# A nanobody against a Bacillales adhesin domain-containing protein

The target is an adhesin domain-containing protein from Bacillales, possibly just one domain of it. Its site spans strands and loops, mixing aromatic and charged side chains.

Target: MMALHPPKTLYKFPMGAINNPVVVKNITAAGLEELYIDVNILGNLLICFDAESSATVVSAGEEHLLPERIERVERSLVIEGRNMGTYFRHRQKQKILTEIHLPLQTKVNASFMAGVIILNGGEGDVDIKGQFGEVAGITHSKNVNISLRGGDVSLNELSGKASLNISFGSATLGWKELRGTEQVNIHCGFGGVDLLLPSHITPIEEHGGLFKKKKIATLSGTTIHATVGFGGLDVLNWDLEGSDEK

Starting nanobody: QVQLQESGGGLVQAGGSLRLSCATSTHIDSKYAVAWFRQAPGKEREFVAVLFVSGGITDYANSVKNRFTISRDNAKNTVYLQMNSLKPEDTAVYYCAAFLLRRGGGIGVADINWGQGTQVTVSS

Backbone model:
């Protein structure tokens, strides 16, 4: 068995700053409530929740690879791209690298065929549905709903409610603290689930049948239900404050 | 990088059968899944079928379940989609894609590779 390495944080801006960025959209942030994404190929998307007066979409990818529609409609920043022709040319393997800068409370509502979403904070609801890809980063959302047919979810500093459904793939979920209000449901069909709990938490575990199931409760009221059809299901205690220094 | 080439598309009458092939440039080991998608003109791309090389596990969209079968021939580096009981609504360009899996079946961003597509037309 390979030893697990403690994460410093699950993600330290793996895409980094975009070199030679092009601001493809700059809109007023006043009254903006939602990021709405409905695309086939999302590419690599970093969402930063640091906007105050303006929300921006910044890209280092080729302009012809960007979604056809990027605009504000009422209270939503809407990103839609339904054609996939440019991604199927066999001689051009292109990466789409996009940063979106949003107000702290902006909701994320995203659907994609293939892609990666990295969350860098944020307190609005998160609702992500993908066929294949990854959702990763740090989120302070109180309500996270993620469905993937195939891929990984790796989120840290969770709080509140979370519902994850991954048919084929893995989830690694971390909490900096548990306040007793967390209600978490994780289903992974084929793959693994790692739950990283604060070091002072002693989980109360209930056996849930013949397959790997865990119900984890705390005396303060937190519940975490995890089911893995085929694969590993591990609960680990991590001191994230100490881990970050190492 | 894995390169993918689809073949086997064509015109077939409703109720007929067709087998699509997805040839890969290299051996696809247990770290991969291979999937088929399709896109009809004016419609969104939809998932059709997936084969996870580890364990030979398969999954299908509800619209094709019990009519389509995904399989592979390891000796030929080829993944197949057997399509039976075809309907006019199955008309589409069919694409294969290879996904590099992580621990337990996850998919990494950098290794999503797509084929060029093959046209399937089902006449009534």
């Amino acid at each position: 068995m390979m030893a697990l390495h403690p994460p410093k944080t699950l993600y330290k801006f793996p895409m980094g700053a975009i070199n030679n960025p092009v601001v493809v959209k700059n809109i007023t942030a006043a009254g903006l409530e939602e990021l709405y994404i409905d695309v086939n190929i999302l590419g690599n998307l970093l969402i930063c929740f640091d906007a105050e007066s303006s929300a921006t979409v910044v890209s280092a990818g080729e302009e012809h690879l960007l979604p056809e529609r990027i605009e504000r409609v009422e209270r939503s920043l809407v990103i839609e791209g339904r054609n996939m022709g440019t991604y199927f040319r066999h001689r051009q393997k292109q990466k789409i690298l996009t940063e979106i800068h949003l107000p702290l409370q902006t909701k994320v509502n995203a659907s994609f065929m293939a892609g990666v979403i990295i969350l860098n904070g944020g307190e609005g609801d998160v609702d992500i549905k993908g066929q294949f890809g990854e959702v990763a980063g740090i989120t302070h959302s109180k309500n996270v709903n993620i469905s993937l047919r195939g891929g990984d979810v790796s989120l840290n500093e969770l709080s509140g409610k979370a519902s994850l459904n991954i048919s084929f793939g893995s989830a690694t979920l971390g909490w900096k603290e548990l306040r007793g209000t967390e209600q978490v449901n994780i289903h992974c069909g084929f793959g693994g689930v790692d739950l990283l709990l604060p070091s002072h938490i002693t989980p109360i575990e209930e056996h849930g049948g013949l397959f790997k199931k865990k119900k984890i409760a705390t005396l303060s009221g937190t519940t975490i239900h995890a089911t893995v059809g085929f694969g590993g299901l591990d609960v680990l205690n991590w001191d994230l404050e100490g881990s970050d220094e190492k | 990088q894995v390169q993918l080439q689809e073949s086997g598309g064509g015109l077939v009458q409703a109720g007929g059968s067709l087998r699509l092939s997805c040839a890969t440039s290299t051996h696809i080991d247990s770290k991969y899944a291979v999937a088929w998608f399709r896109q009809a003109p004016g419609k969104e791309r939809e998932f059709v079928a997936v084969l996870f090389v580890s364990g030979g596990i398969t999954d299908y969209a509800n619209s094709v379940k019990n009519r389509f079968t995904i399989s592979r021939d390891n000796a030929k580096n080829t993944v197949y989609l057997q399509m039976n009981s075809l309907k006019p609504e199955d008309t589409a360009v069919y694409y294969c894609a290879a996904f590099l899996l992580r621990r337990g079946g996850g998919i990494g961003v950098a290794d999503i590779n797509w084929g060029q597509g093959t046209q399937v037309t089902v006449s009534s």

All structures and binding effects here are computed, not measured. Numbering runs sequentially along each chain, without an antibody scheme. Edited residues belong to the binder, and the residues they touch belong to the target. Each design is compared with the template, the best design so far.

## CDR2 and CDR3 at the target's phenylalanines

What happens to predicted binding with Ile57 to Ala, Phe99 to Gly and Ala110 to Met? Ile57 rests on Phe168 and Phe190, Phe99 rests on Phe132, and Ala110 has no steady partner.

Result: Binding probably deteriorates. No reliable pose emerges, perhaps because two hydrophobic contacts shrink at once.

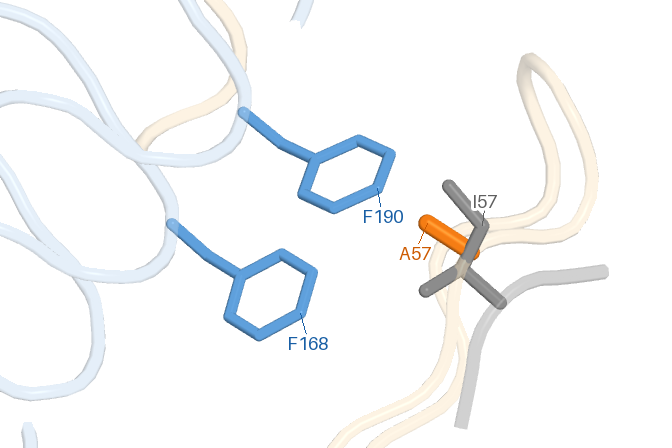
Ile57 to Ala beside target Phe168 and Phe190, with the old side chain gray, the new one orange and target residues blue. Each close-up shows one of several predicted models, with close polar atoms joined by dashes; a bond that most other predictions lack is treated as absent in the text.

Are Ser54 to Glu and Ala110 to Glu beneficial? Ser54 grazes Phe190, while Ala110 is free.

Result: Yes, they are predicted to help, and this becomes the template. In a shifted pose, Glu54 brushes Phe168 and Glu110 lies against Lys95, where opposite charges may help.

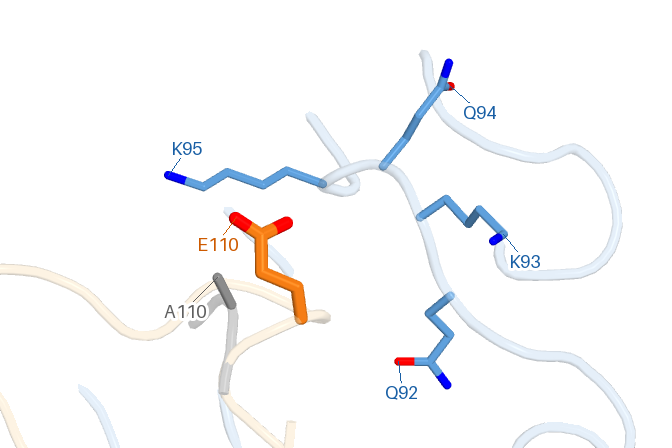
Ala110 to Glu near target Gln94 and Lys95, with the old binder laid onto the new pose.

What's the verdict on Arg102 to Ser, Gly104 to Asp and Ile107 to Leu? Arg102 has no steady partner, Gly104 skims Asp152, and Ile107 contacts Phe132 and Gly133.

Result: Unfavourable, with weaker predicted binding. The pose is uncertain, though Asp104 might repel the target's Asp152.

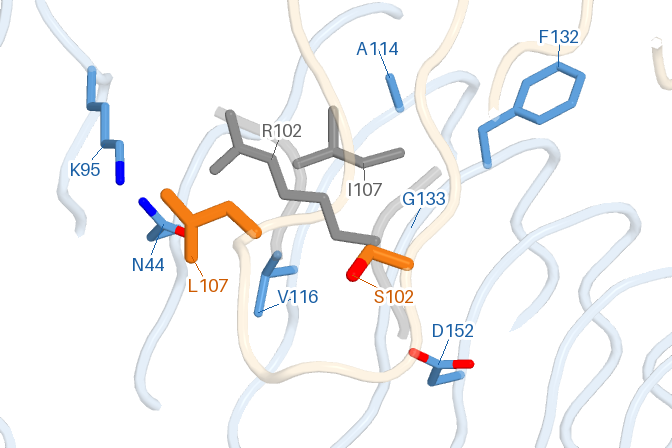
Ile107 to Leu and Arg102 to Ser near target Phe132, Gly133 and Asp152, laid onto the template's pose.

Which is predicted to bind more strongly, the template or a design with Ile57 to Val, Asp59 to Phe and Ile107 to Thr? The isoleucines cover the target's phenylalanines, and Asp59 forms a salt bridge with Arg149.

Result: The template is predicted to bind more strongly. The design finds no dependable pose, plausibly from losing both charge pairing and hydrophobic surface.

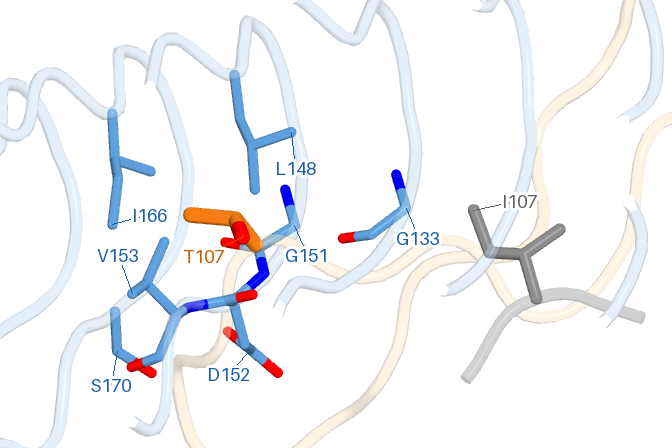
Ile107 to Thr near target Gly133, Asp152 and Ser170, laid onto the template's pose.

## Around the target's Phe132 and Arg149

What happens with Phe52 to Val and Phe99 to Leu? Phe52 sits against Phe132, Gly150 and Phe168, and Phe99 against Ala114 and Phe132.

Result: Binding probably deteriorates sharply. No pose is trustworthy, and valine may be too short to span Phe52's partners.

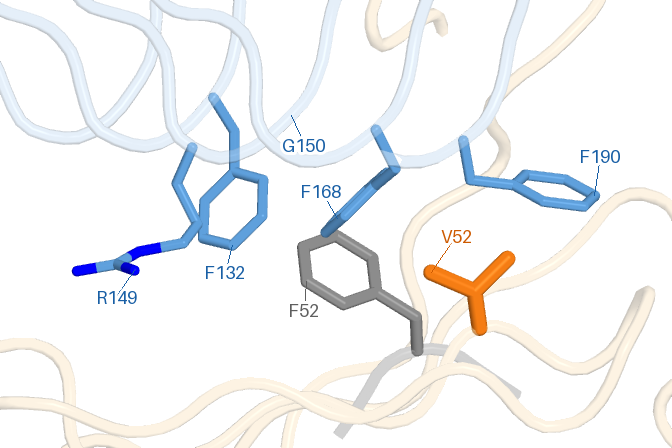
Phe52 to Val among target Phe132, Gly150 and Phe168.

Can Asp59 to Tyr and Phe99 to Val be regarded as beneficial? Asp59 pairs with Arg149, and Phe99 touches Ala114 and Phe132.

Result: No, the pair is predicted to be detrimental. The pose is unresolved, but tyrosine cannot supply the salt bridge.

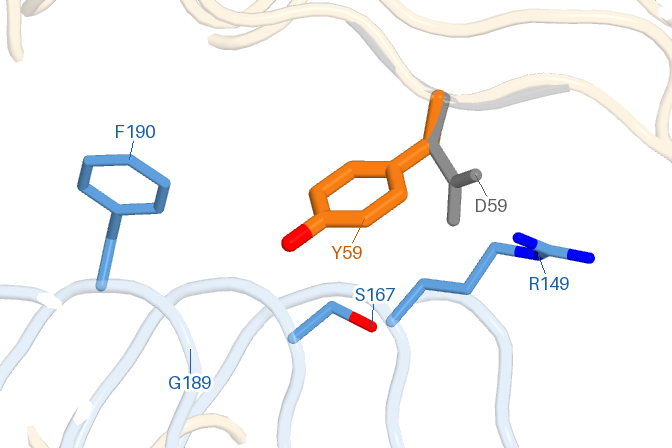
Asp59 to Tyr beside target Arg149 and Ser167, laid onto the template's pose.

What's the verdict on Phe99 to Val, Glu110 to Met and Ile112 to Met? Phe99 contacts Ala114 and Phe132, Glu110 meets Lys95, and Ile112 just reaches Ile41 and Ala114.

Result: Favourable: predicted binding improves greatly, giving a new template. The pose shifts, Val99 keeps Phe132, and Met110 has no steady partner. Met112 nestles against Ile41, Met113, Ala114 and Phe132, so its flexible chain may fill this hydrophobic patch better. Val99's presence here suggests that Tyr59 hurt the previous design.

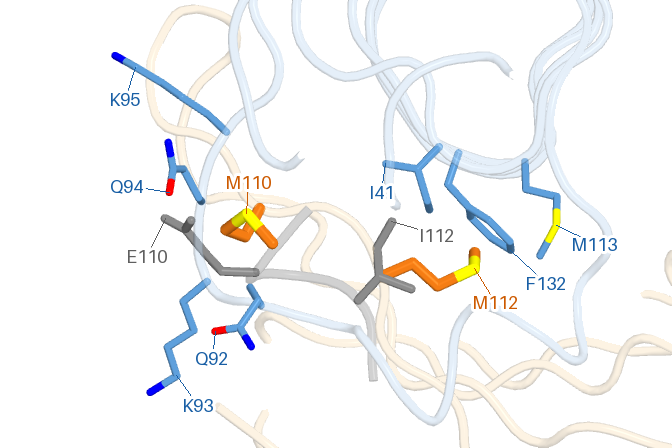
Ile112 to Met and Glu110 to Met near target Ile41, Lys95, Met113 and Phe132.

How does a design with Phe52 to Met, Asp59 to Gln and Met110 to His rank? Phe52 spans Phe132, Gly150 and Phe168, Asp59 pairs with Arg149 and hydrogen-bonds to Ser167, and Met110 is free.

Result: The template appears far stronger in the prediction. In a shifted pose, Met52 keeps only Phe168, and His110 grazes Phe88, Arg89 and His90. Gln59 hydrogen-bonds to Arg149, but a neutral amide probably replaces the salt bridge poorly.

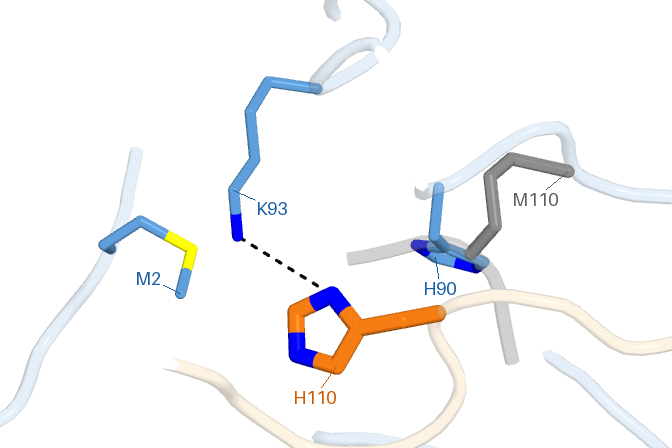
Met110 to His near target His90 and Lys93, with the old binder laid onto the new pose.

## CDR1 and CDR3 at the rim

What happens with Val34 to Met and Asp111 to Leu? Neither old residue steadily touches the target.

Result: Binding probably improves, and both edits carry forward. Neither new residue makes steady contact, so the cause is unclear. Elsewhere, binder Gln39 and Asn113 gain hydrogen bonds to target Asn83 and Gln92, respectively.

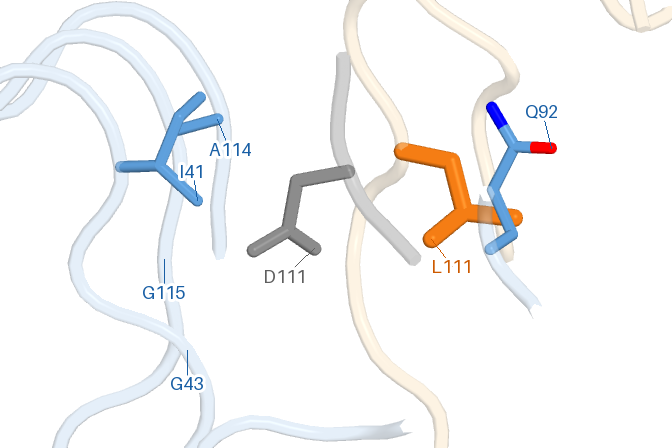
Asp111 to Leu near target Ile41, Gln92 and Ala114.

Are Val99 to Phe and Arg103 to Tyr beneficial? Val99 rests on Phe132, and Arg103 skims Asp152 and Phe168.

Result: No, they are predicted to be strongly detrimental, with no reliable pose. The restored ring might crowd binder Met112, or losing a positive charge near the target's Asp152 might matter.

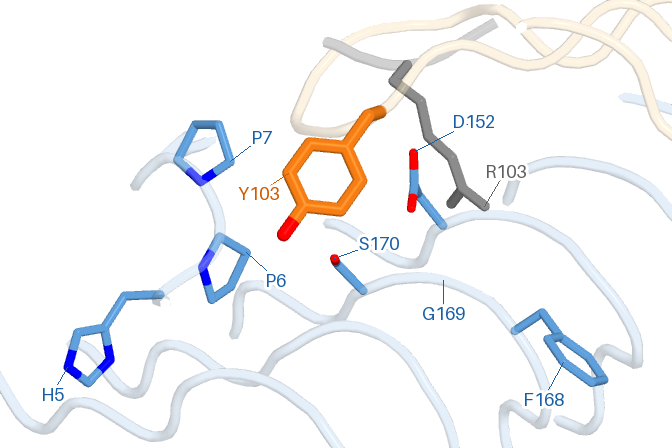
Arg103 to Tyr near target Asp152 and Phe168.

## CDR2 and CDR3 along the target's strands

What's the verdict on Phe52 to Trp and Asp59 to Ile? Phe52 lies against Phe132, Gly150 and Phe168, while Asp59 pairs with Arg149.

Result: Unfavourable, with much weaker predicted binding and an uncertain pose. Tryptophan may fit poorly, and isoleucine offers no charge.

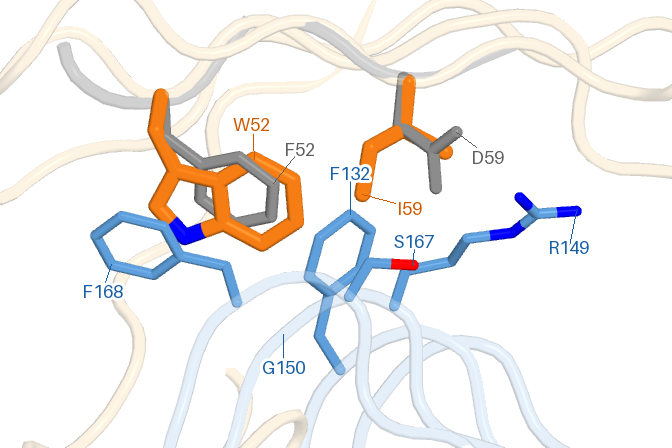
Phe52 to Trp and Asp59 to Ile near target Phe132, Arg149 and Phe168, laid onto the template's pose.

Which is predicted to be stronger, the template or a design with Val50 to Ala, Gly108 to Lys and Met110 to Glu? Val50 contacts Phe132, Gly108 brushes Asn44 and Val116, and Met110 now lies on Phe132 and Gly133.

Result: The design is predicted to be stronger and becomes the template. Lys108 forms salt bridges with Glu134 and Asp152, a plausible source of the gain. Ala50 only grazes Phe132, and Glu110 grazes His90. As the pose shifts, binder Glu44 pairs with target Arg82.

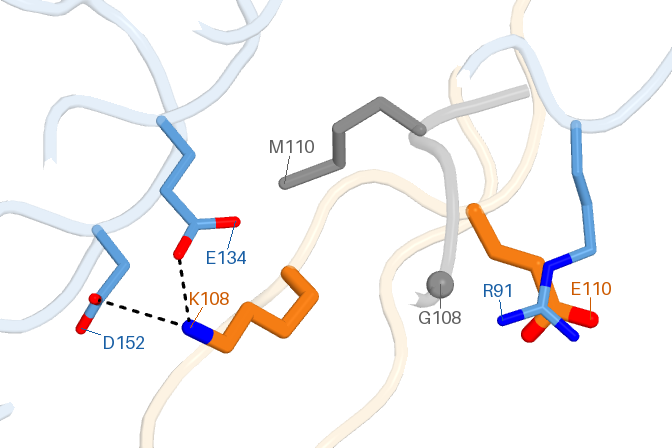
Met110 to Glu and Gly108 to Lys near target Arg91, Glu134 and Asp152, with the old binder laid onto the new pose.

What happens with Glu54 to Ser and Lys108 to Arg? Glu54 lies on Phe168 and Phe190, and Lys108 bridges Glu134 and Asp152.

Result: Binding probably deteriorates. The pose shifts and Ser54 merely brushes Phe168. Arg108 keeps Glu134 and gains a backbone hydrogen bond with Asn44 but loses Asp152, so lysine may fit the acidic pair better.

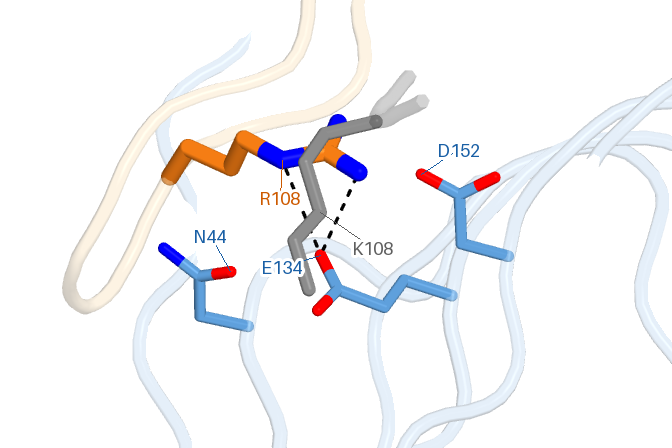
Lys108 to Arg near target Asn44, Glu134 and Asp152, with the old binder laid onto the new pose.

Are Glu54 to Lys, Ile57 to Arg and Met112 to Val beneficial? Glu54 and Ile57 both cover Phe168 and Phe190, while Met112 touches Phe132.

Result: No, they are predicted to do substantial harm. In a shifted pose, Lys54 and Val112 lack steady contacts and Arg57 keeps only Phe190. Reduced cover of the target's rings is a likely cause.

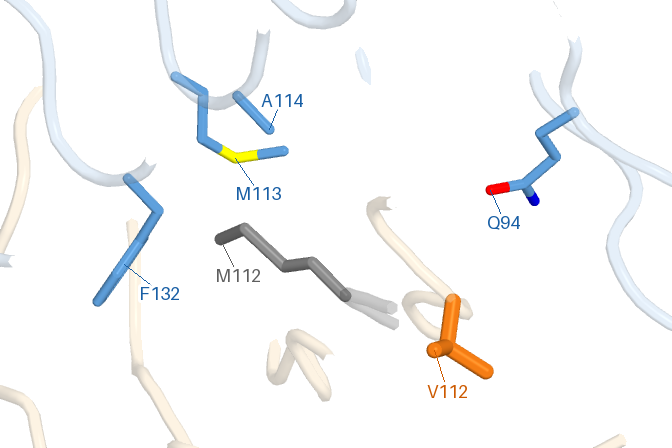
Met112 to Val near target Met113, Ala114 and Phe132.

## The whole interface

The best design carries Met34, Ala50, Glu54, Val99, Lys108, Glu110, Leu111 and Met112. It is predicted to bind far better than the start, with a confidently modelled interface.

Its sequence: QVQLQESGGGLVQAGGSLRLSCATSTHIDSKYAMAWFRQAPGKEREFVAALFVEGGITDYANSVKNRFTISRDNAKNTVYLQMNSLKPEDTAVYYCAAVLLRRGGGIKVELMNWGQGTQVTVSS

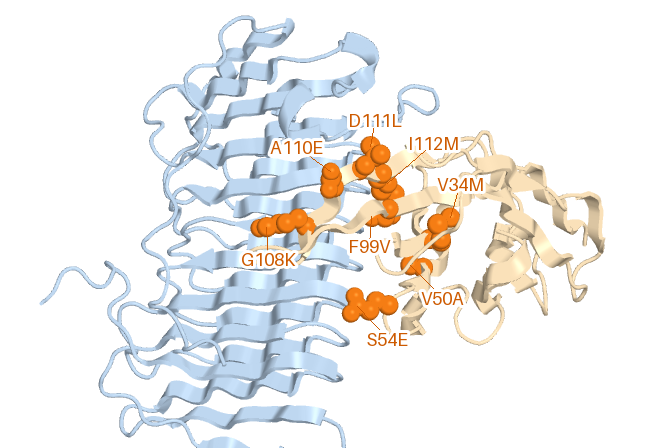
The final complex, with the target pale blue, the binder pale orange and side chains that differ from the start as orange spheres.

What does this target want? The predictions favor hydrophobic cover for its phenylalanines: binder Phe52, Val99 and Met112 on Phe132, and Phe52, Ile57, Ile107 and Glu54's side chain on Phe168. They also favor matched charges, with binder Asp59 at target Arg149, Lys108 at Glu134 and Asp152, and Glu44 at Arg82. Unedited framework residues, including Phe37, Arg45 and Trp114, cover the target's Met113.

The predictions argue against replacing binder Phe52, Ile57 or Ile107, removing the charge at 59, or shortening Met112. Because every edit comes with others, these preferences remain inferences.